The target is thioredoxin, a small protein that reduces disulfide bonds in other proteins. Its site is a largely hydrophobic surface made of loops, a helical stretch and one strand residue, and the binder is a nanobody.

Target sequence: MEREVTLTASNFESEVLKSSVPVLVDFWAQWCMPCKMIAPLLEQIADQYAGRLKVGKVNVDEENELAGRYDIVSIPTLMVFKNGEVVRQKVGALPRHEIENLFKDLL

Starting nanobody: DVQLVESGGGLVQPGGSLRLSCAASGFTFSDYIVSWFRQAPGKEREFIGAILWSAGYTYYADSEKGRFTISRDNSKNTLYLQMNSLRPEDTAVYYCAANRVFAGFDEDSFEYWGQGTLVTVSS

Predicted complex (target, then binder):
């Protein structure tokens, strides 16, 4: 039902670290124009890869501890988690193809 | 010198069309998001839309009603704004702006701004 998961400090372990599928995490904020440009692409990816990939979003203004935990200093930052570990990371707005390249080999 | 220069503004009748250009000198747009803004007399600057240059992916403000189209020409390092069905309330100075594809927490969103080009929609 949900296409994307809103990630918070309270659900991050269960939704991301203990996920049975890879998790693409988007660190974003409302004031971030590059973040807003890729949001529709992430929604499309969440729909296309449902069941094989989880897509989650961390609002860095609301989740300061999570952003600090992963040393987020610029946004958007996309991280791919697999088996509880960060296995890919990229900063900046990307075309769909480059976003897919972060996770397609992990599915 | 790094510059963004808008052009193509002028006087146009209601219902008319106009194409604005924004050319970069001193740098290329290849790692940038390039945007159009406008500022009507006495109003705050308003975002119209942007393009992720490397991919040609466009994004428009929620308030945009589909009369404006953003495009680019890589060979000329030039951004375009095609404006159709113009109305008197579209009268404004139109600005081009560019920023990197990311933002830090303590930085402005836009690194470069043009000087603007005036569009007047009046009979």
């Amino acid at each position: 039902m949900e296409r994307e998961v809103t990630l918070t400090a309270s659900n991050f372990e269960s939704e991301v670290l203990k996920s049975s599928v890879p998790v693409l995490v988007d660190f974003w904020a409302q004031w971030c124009m590059p973040c807003k440009m890729i949001a529709p692409l992430l929604e499309q990816i969440a729909d296309q890869y449902a069941g094989r990939l989880k897509v989650g979003k961390v609002n860095v203004d609301e989740e300061n501890e999570l952003a600090g935990r992963y040393d987020i200093v610029s946004i958007p930052t996309l991280m791919v988690f697999k088996n509880g570990e960060v296995v890919r990371q990229k900063v900046g707005a990307l075309p769909r193809h480059e976003i897919e390249n972060l996770f397609k080999d992990l599915l | 010198d790094v510059q963004l220069v808008e052009s193509g503004g002028g006087l146009v009748q209601p219902g008319g069309s106009l194409r604005l250009s924004c050319a970069a000198s001193g740098f290329t747009f290849s790692d940038y998001i390039v945007s159009w803004f406008r500022q009507a007399p006495g109003k705050e600057r308003e975002f119209i839309g942007a393009i992720l240059w490397s991919a040609g992916y466009t994004y428009y403000a929620d308030s945009e009603k589909g009369r404006f189209t953003i495009s680019r020409d890589n060979s000329k390092n030039t951004l375009y704004l095609q404006m159709n069905s113009l109305r008197p309330e579209d009268t404004a100075v139109y600005y081009c702006a560019a920023n990197r594809v990311f933002a830090g927490f303590d930085e402005d969103s836009f690194e470069y701004w043009g000087q603007g080009t005036l569009v007047t929609v009046s009979s």

Numbering is sequential along each chain and follows no antibody scheme. Of the nanobody's three binding loops, CDR1 and CDR2 initially meet target Pro34, Lys36, Met37, Leu41, Leu94 and Pro95. CDR3 lies against target Trp31, Val60, Ile72, Val73, Ile75, Val91 and Ala93. All structures and outcomes here are computed predictions, untested by experiment.

## Mutant 1: position 57

The first mutation is tyrosine 57 to tryptophan in CDR2. The tyrosine rests against target Met37 and Leu41 and hydrogen-bonds to the Met37 backbone. Owing to this mutation, the predicted complex weakens sharply. No reliable pose emerges, possibly because the larger ring fits poorly and lacks the hydroxyl.

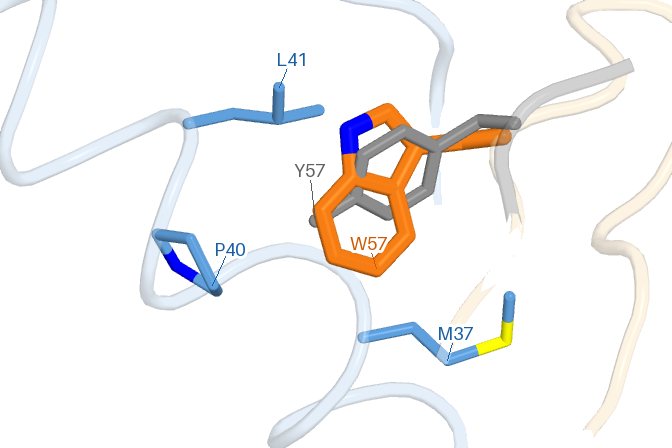
Tyrosine 57 (gray) to tryptophan (orange), laid onto the earlier pose, with target Met37, Pro40 and Leu41 (blue). Only one of the repeated predictions is pictured each time, with dashes for its possible hydrogen bonds; the description keeps to bonds found in a majority of the models.

## Mutant 2: position 54

Serine 54 to phenylalanine alters a CDR2 residue with no consistent target contact. The mutant's predicted affinity decreases. Its placement is uncertain, but a bulky ring may be hard to accommodate at this turn of the loop.

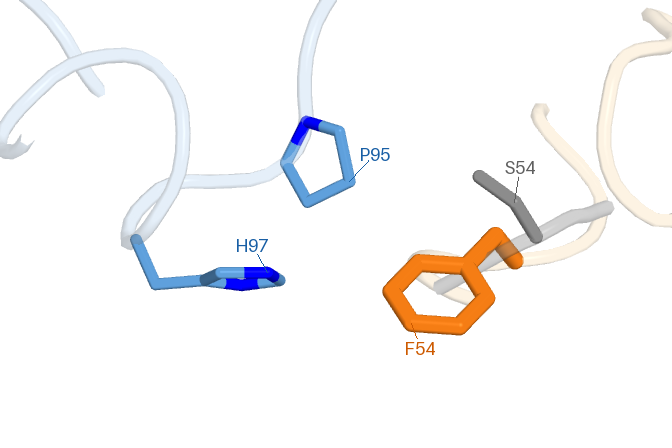
Serine 54 to phenylalanine, near target Pro95 and His97.

## Mutant 3: position 104

Glycine 104 to arginine adds a side chain where CDR3 only grazes target Trp31, Val73 and Ser74. This binder is predicted to far outperform the starting design and becomes the running best. Arginine grazes the same residues, so the contacts do not explain the gain. It may restrict a flexible loop or supply a favorable charge.

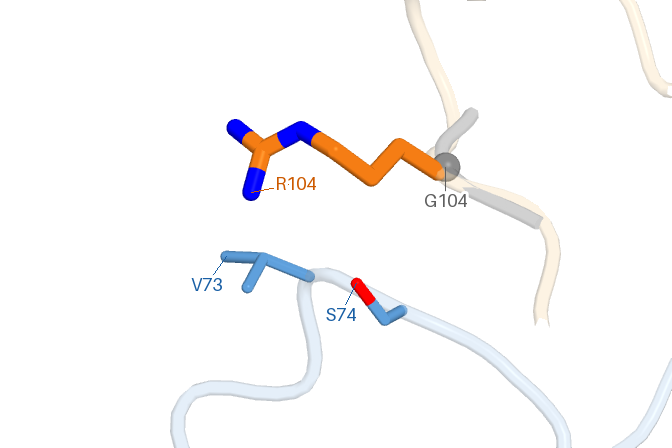
Glycine 104 to arginine, beside target Val73 and Ser74.

## Mutant 4: position 52

Leucine 52 to valine shortens a CDR2 side chain nestled among target Met37, Ala93, Leu94 and Pro95. Once this mutation is made, the modelled interaction is severely undermined. The binder has no dependable pose, perhaps because valine cannot span the gap between the target's helix and loop.

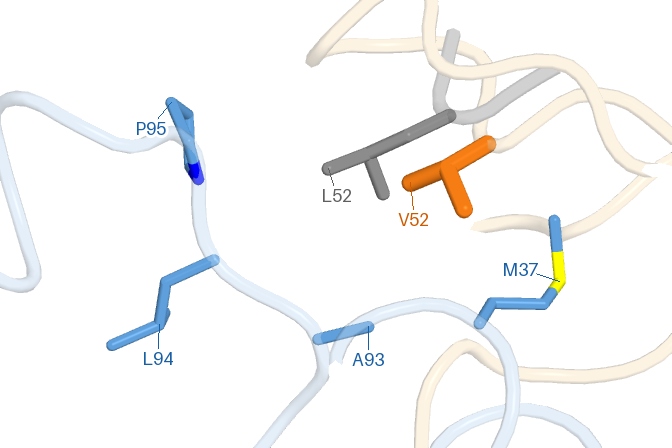
Leucine 52 to valine, with target Met37, Ala93, Leu94 and Pro95.

## Mutant 5: position 100

Arginine 100 to phenylalanine replaces a CDR3 residue that brushes target Pro34. Modelled with the target, this mutant appears to bind more weakly than the running best. The ring makes the same marginal contact, leaving the loss unexplained.

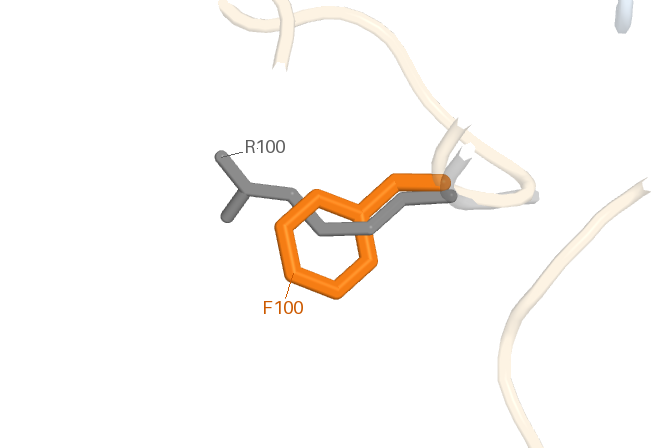
Arginine 100 to phenylalanine, with no target residue close enough to draw.

## Mutant 6: position 104

Arginine 104 to leucine changes the residue lightly touching target Trp31, Val73 and Ser74. With this mutation, the computed complex weakens. Leucine keeps those light contacts, but binder Tyr57 loses its hydrogen bond to target Met37. Arginine's advantage therefore seems to involve its charge or length, beyond simply replacing glycine.

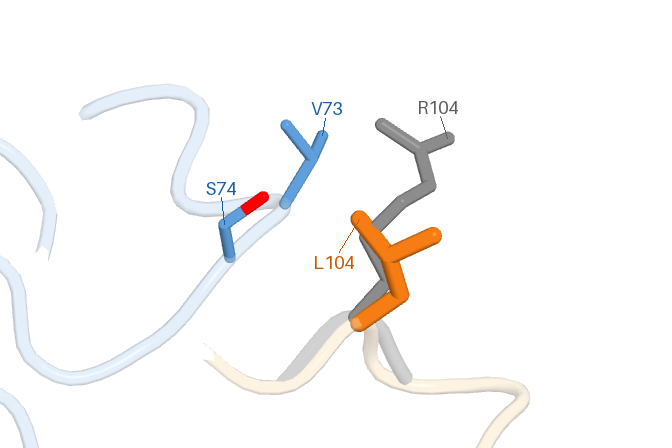
Arginine 104 to leucine, beside target Val73 and Ser74.

## Mutant 7: position 102

Phenylalanine 102 to valine removes a CDR3 ring that lies against target Val91. The mutant's expected affinity falls. Valine still reaches Val91, but probably fills the space less completely.

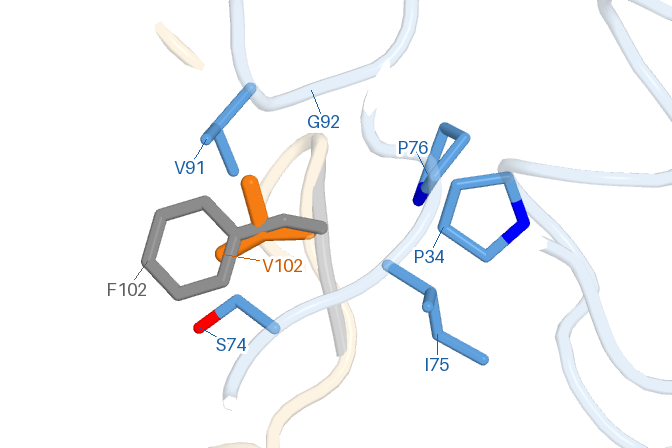
Phenylalanine 102 to valine, with target Pro34, Ser74, Ile75, Pro76, Val91 and Gly92.

## Mutant 8: positions 57 and 102

This mutant combines tyrosine 57 to methionine with phenylalanine 102 to leucine. The tyrosine contacts target Leu41 and Met37, hydrogen-bonding to the latter, while the phenylalanine contacts target Val91. The binder carrying both is predicted to fall far short of the running best. It cannot be placed reliably. Losing two rings plausibly costs packing, though neither mutation can be blamed alone.

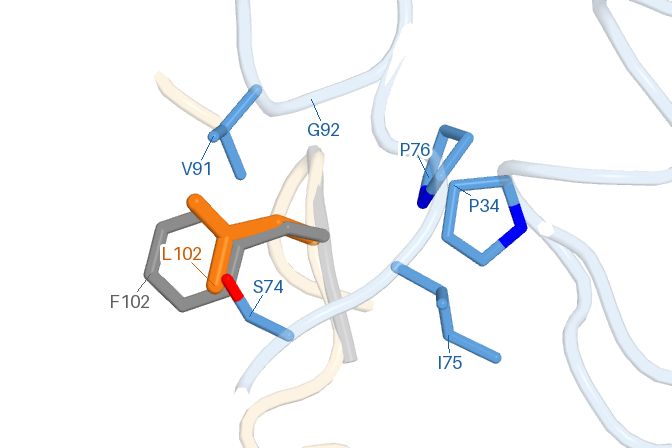
Phenylalanine 102 to leucine, with target Pro34, Ser74, Ile75, Pro76, Val91 and Gly92.

## Mutant 9: position 52

Leucine 52 to isoleucine reshapes the side chain touching target Met37, Ala93, Leu94 and Pro95. Once isoleucine is in place, the predicted interaction is greatly weakened, and no trustworthy pose results. Isoleucine matches leucine in size but, like valine, branches next to the backbone, which suggests that shape matters here.

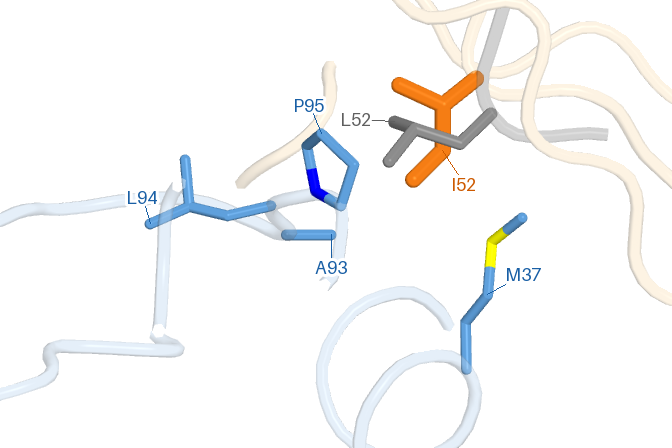
Leucine 52 to isoleucine, with target Met37, Ala93, Leu94 and Pro95.

## Mutant 10: position 105

Phenylalanine 105 to leucine alters the CDR3 residue seated among target Trp31, Val60, Ile72, Val73 and Ile75, with a backbone hydrogen bond to Val73. Owing to this mutation, the modelled complex strengthens, and Leu105 joins Arg104 in the running best. Leucine retains all these contacts. A smaller, more flexible side chain may settle into this hydrophobic patch more easily.

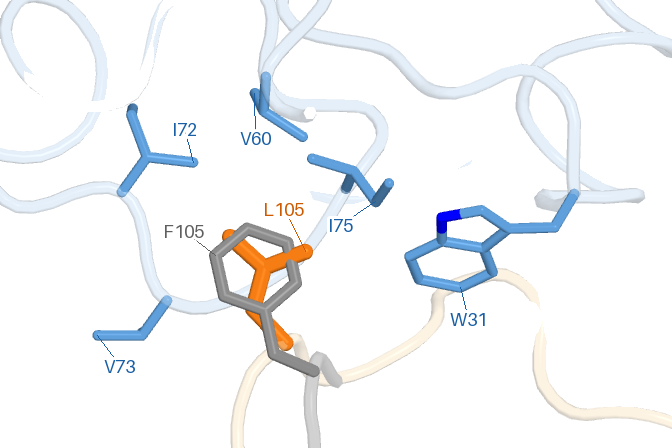
Phenylalanine 105 to leucine, among target Trp31, Val60, Ile72, Val73 and Ile75.

## Mutant 11: position 102

Phenylalanine 102 to valine recurs, now alongside Leu105, with the ring still resting on target Val91. The mutant's computed affinity drops steeply. Valine keeps that contact, but target Met37 loses both its packing with binder Leu52 and its hydrogen bond with binder Tyr57. The ring may thus help position the binder as a whole.

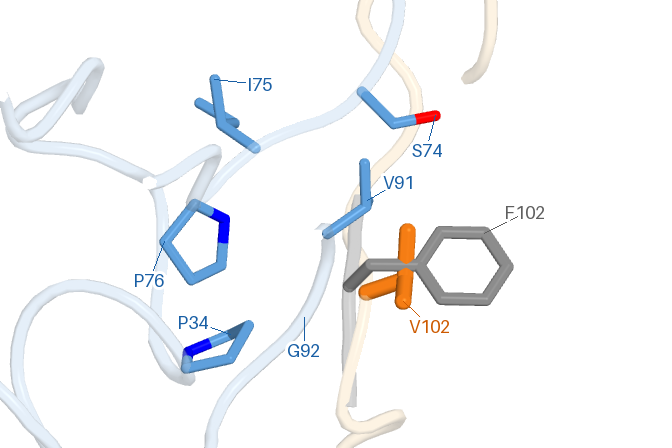
Phenylalanine 102 to valine, near target Pro34, Ser74, Ile75, Pro76, Val91 and Gly92.

## Mutant 12: position 52

Leucine 52 to isoleucine also recurs in the Leu105 background, where Leu52 still meets target Met37, Ala93, Leu94 and Pro95. This binder is predicted to underperform the running best. Isoleucine keeps those partners, but binder Tyr57 gives up its packing and hydrogen bond with Met37 and touches Pro95, while binder Phe47 leaves target Met33. The altered branching seems to disturb neighboring contacts.

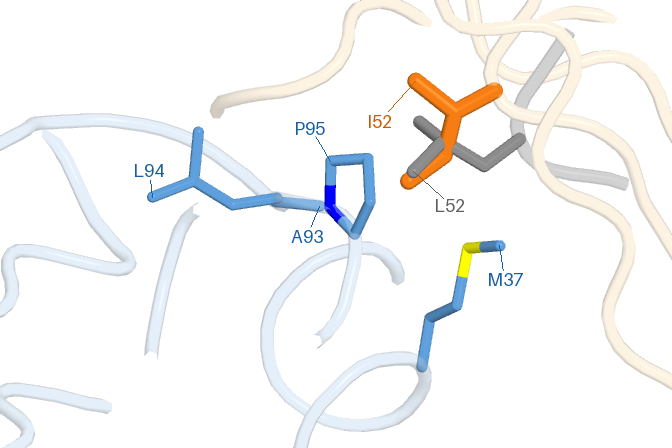
Leucine 52 to isoleucine, among target Met37, Ala93, Leu94 and Pro95.

## Mutant 13: positions 29 and 59

Phenylalanine 29 to aspartate in CDR1 accompanies tyrosine 59 to methionine in CDR2. Phe29 has no stable target contact, while Tyr59 lies against target Met37 and Pro40. Once both mutations are made, the predicted interaction is strengthened, and both enter the running best. Asp29 likewise makes no lasting contact, Met59 keeps only Met37, and binder Ala50 now meets Met37 too. A closer fit around that residue could explain the gain, but the two mutations' effects cannot be separated.

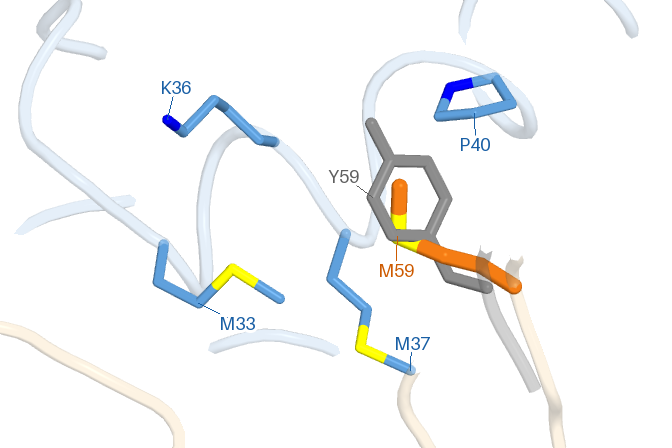
Tyrosine 59 to methionine, with target Met33, Lys36, Met37 and Pro40.

## Mutant 14: positions 100 and 102

Arginine 100 to aspartate is paired with phenylalanine 102 to arginine. Arg100 skims target Pro34, and Phe102 rests on target Val91. In the modelled complex, this mutant appears to be a much weaker binder. Neither new residue holds a target contact, and the pose shifts. Binder Ala50 loses target Met37, and binder Leu52 loses target Leu94 and Pro95. New contacts from binder Ile33 to target Met33, and from binder Tyr57 to target Ile38 and the Leu94 backbone, do not compensate. Either charge beside a hydrophobic surface or the charge reversal at position 100 may be responsible.

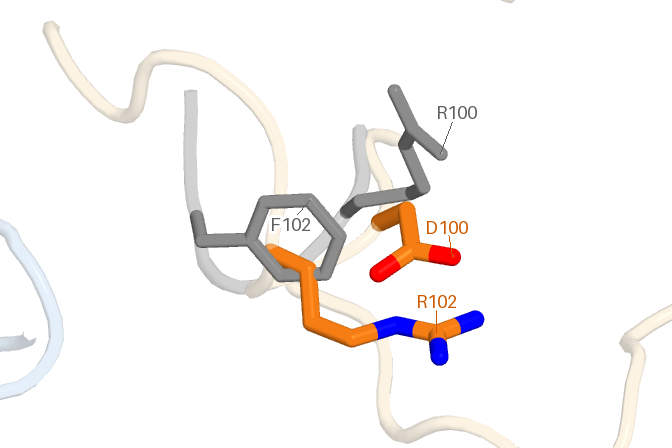
Arginine 100 to aspartate and phenylalanine 102 to arginine, with the old binder laid onto the new pose and no target residue close enough to draw.

## Mutant 15: position 99

Asparagine 99 to glutamate lengthens a CDR3 residue in faint contact with target Met33 and Pro34. With this mutation, the predicted complex stays about as strong as before, and the running best is unchanged. Glutamate lies against Met33, a gain perhaps offset by placing charge near nonpolar residues.

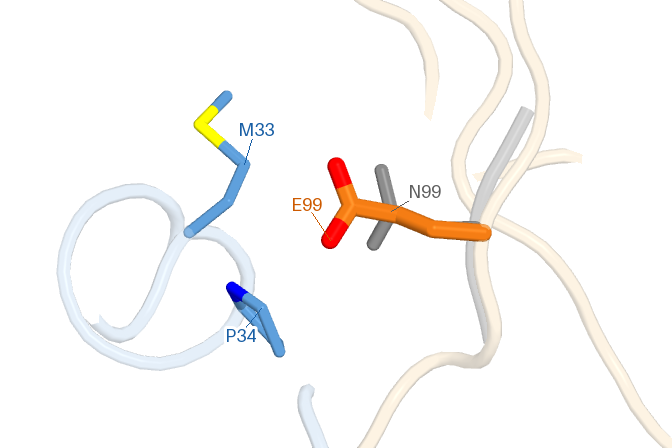
Asparagine 99 to glutamate, beside target Met33 and Pro34.

## Mutant 16: positions 57 and 102

Tyrosine 57 to phenylalanine comes with phenylalanine 102 to tryptophan. Tyr57 touches target Met37 and Leu41 and bonds to the Met37 backbone, while Phe102 meets target Val91. The mutant's predicted affinity decreases. Phe57 keeps the packing without the hydrogen bond, and binder Ala50 loses Met37. Trp102 only grazes target Pro34, Ser74, Ile75, Pro76, Val91 and Gly92. The missing hydroxyl, the larger ring or both could account for the loss.

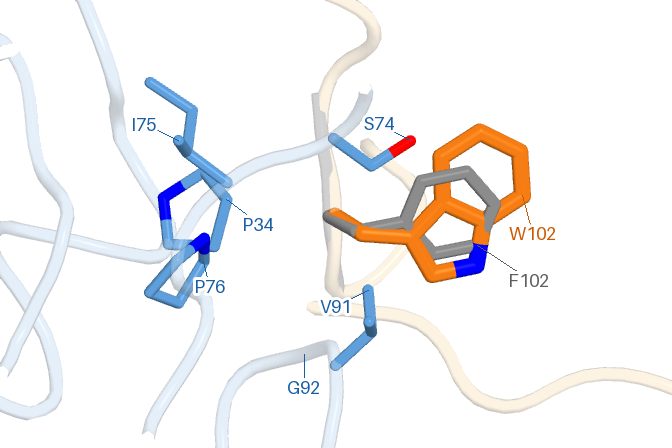
Phenylalanine 102 to tryptophan, with target Pro34, Ser74, Ile75, Pro76, Val91 and Gly92.

## Mutant 17: position 59

Methionine 59 to glutamine puts a polar group on a side chain that contacts target Met37. This binder is predicted to roughly match the running best, which keeps methionine. Glutamine preserves the contact and adds a hydrogen bond to the target's Lys36 backbone, which may only repay the cost of shedding water.

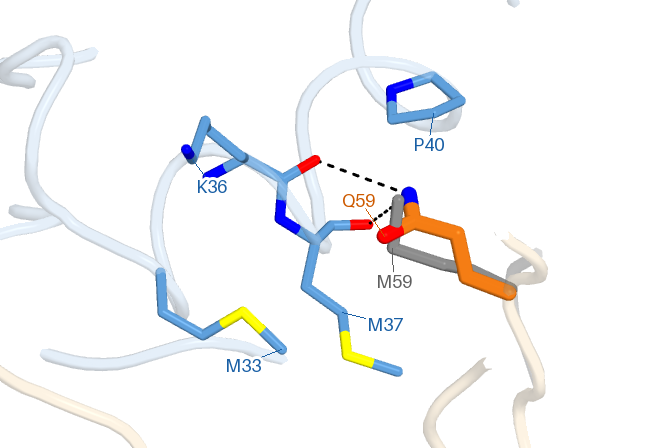
Methionine 59 to glutamine, with target Met33, Lys36, Met37 and Pro40.

## The overall best design

The best design is mutant 13, predicted to bind far better than the start. It carries phenylalanine 29 to aspartate, tyrosine 59 to methionine, glycine 104 to arginine and phenylalanine 105 to leucine.

Final sequence: DVQLVESGGGLVQPGGSLRLSCAASGFTDSDYIVSWFRQAPGKEREFIGAILWSAGYTMYADSEKGRFTISRDNSKNTLYLQMNSLRPEDTAVYYCAANRVFARLDEDSFEYWGQGTLVTVSS

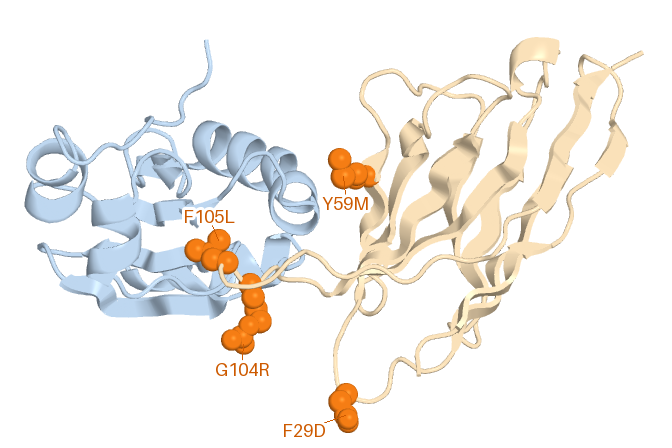
The final complex, with the target pale blue, the binder pale orange and side chains that differ from the start as orange spheres.

The predictions favor a binder that surrounds target Met37 with nonpolar surface, here from Ile33, Ala50, Tyr57 and Met59, while binder Leu52 and Ala55 cover the loop around target Pro95. Position 57 does best with tyrosine, which offers both a ring and a hydrogen bond, and position 52 with leucine. Position 59 accepts methionine or glutamine.

In CDR3, Val101, Ala103 and Leu105 form backbone hydrogen bonds with target Ala93, Ile75 and Val73, respectively. Along this stretch the predictions favor phenylalanine at 102 against target Val91, arginine at 104 over glycine or leucine, and leucine at 105 in the hydrophobic patch beside target Trp31. They disfavor valine or isoleucine at 52, phenylalanine at 54 or 100, tryptophan at 57, valine at 102, and every tested pair of mutations that replaces Phe102.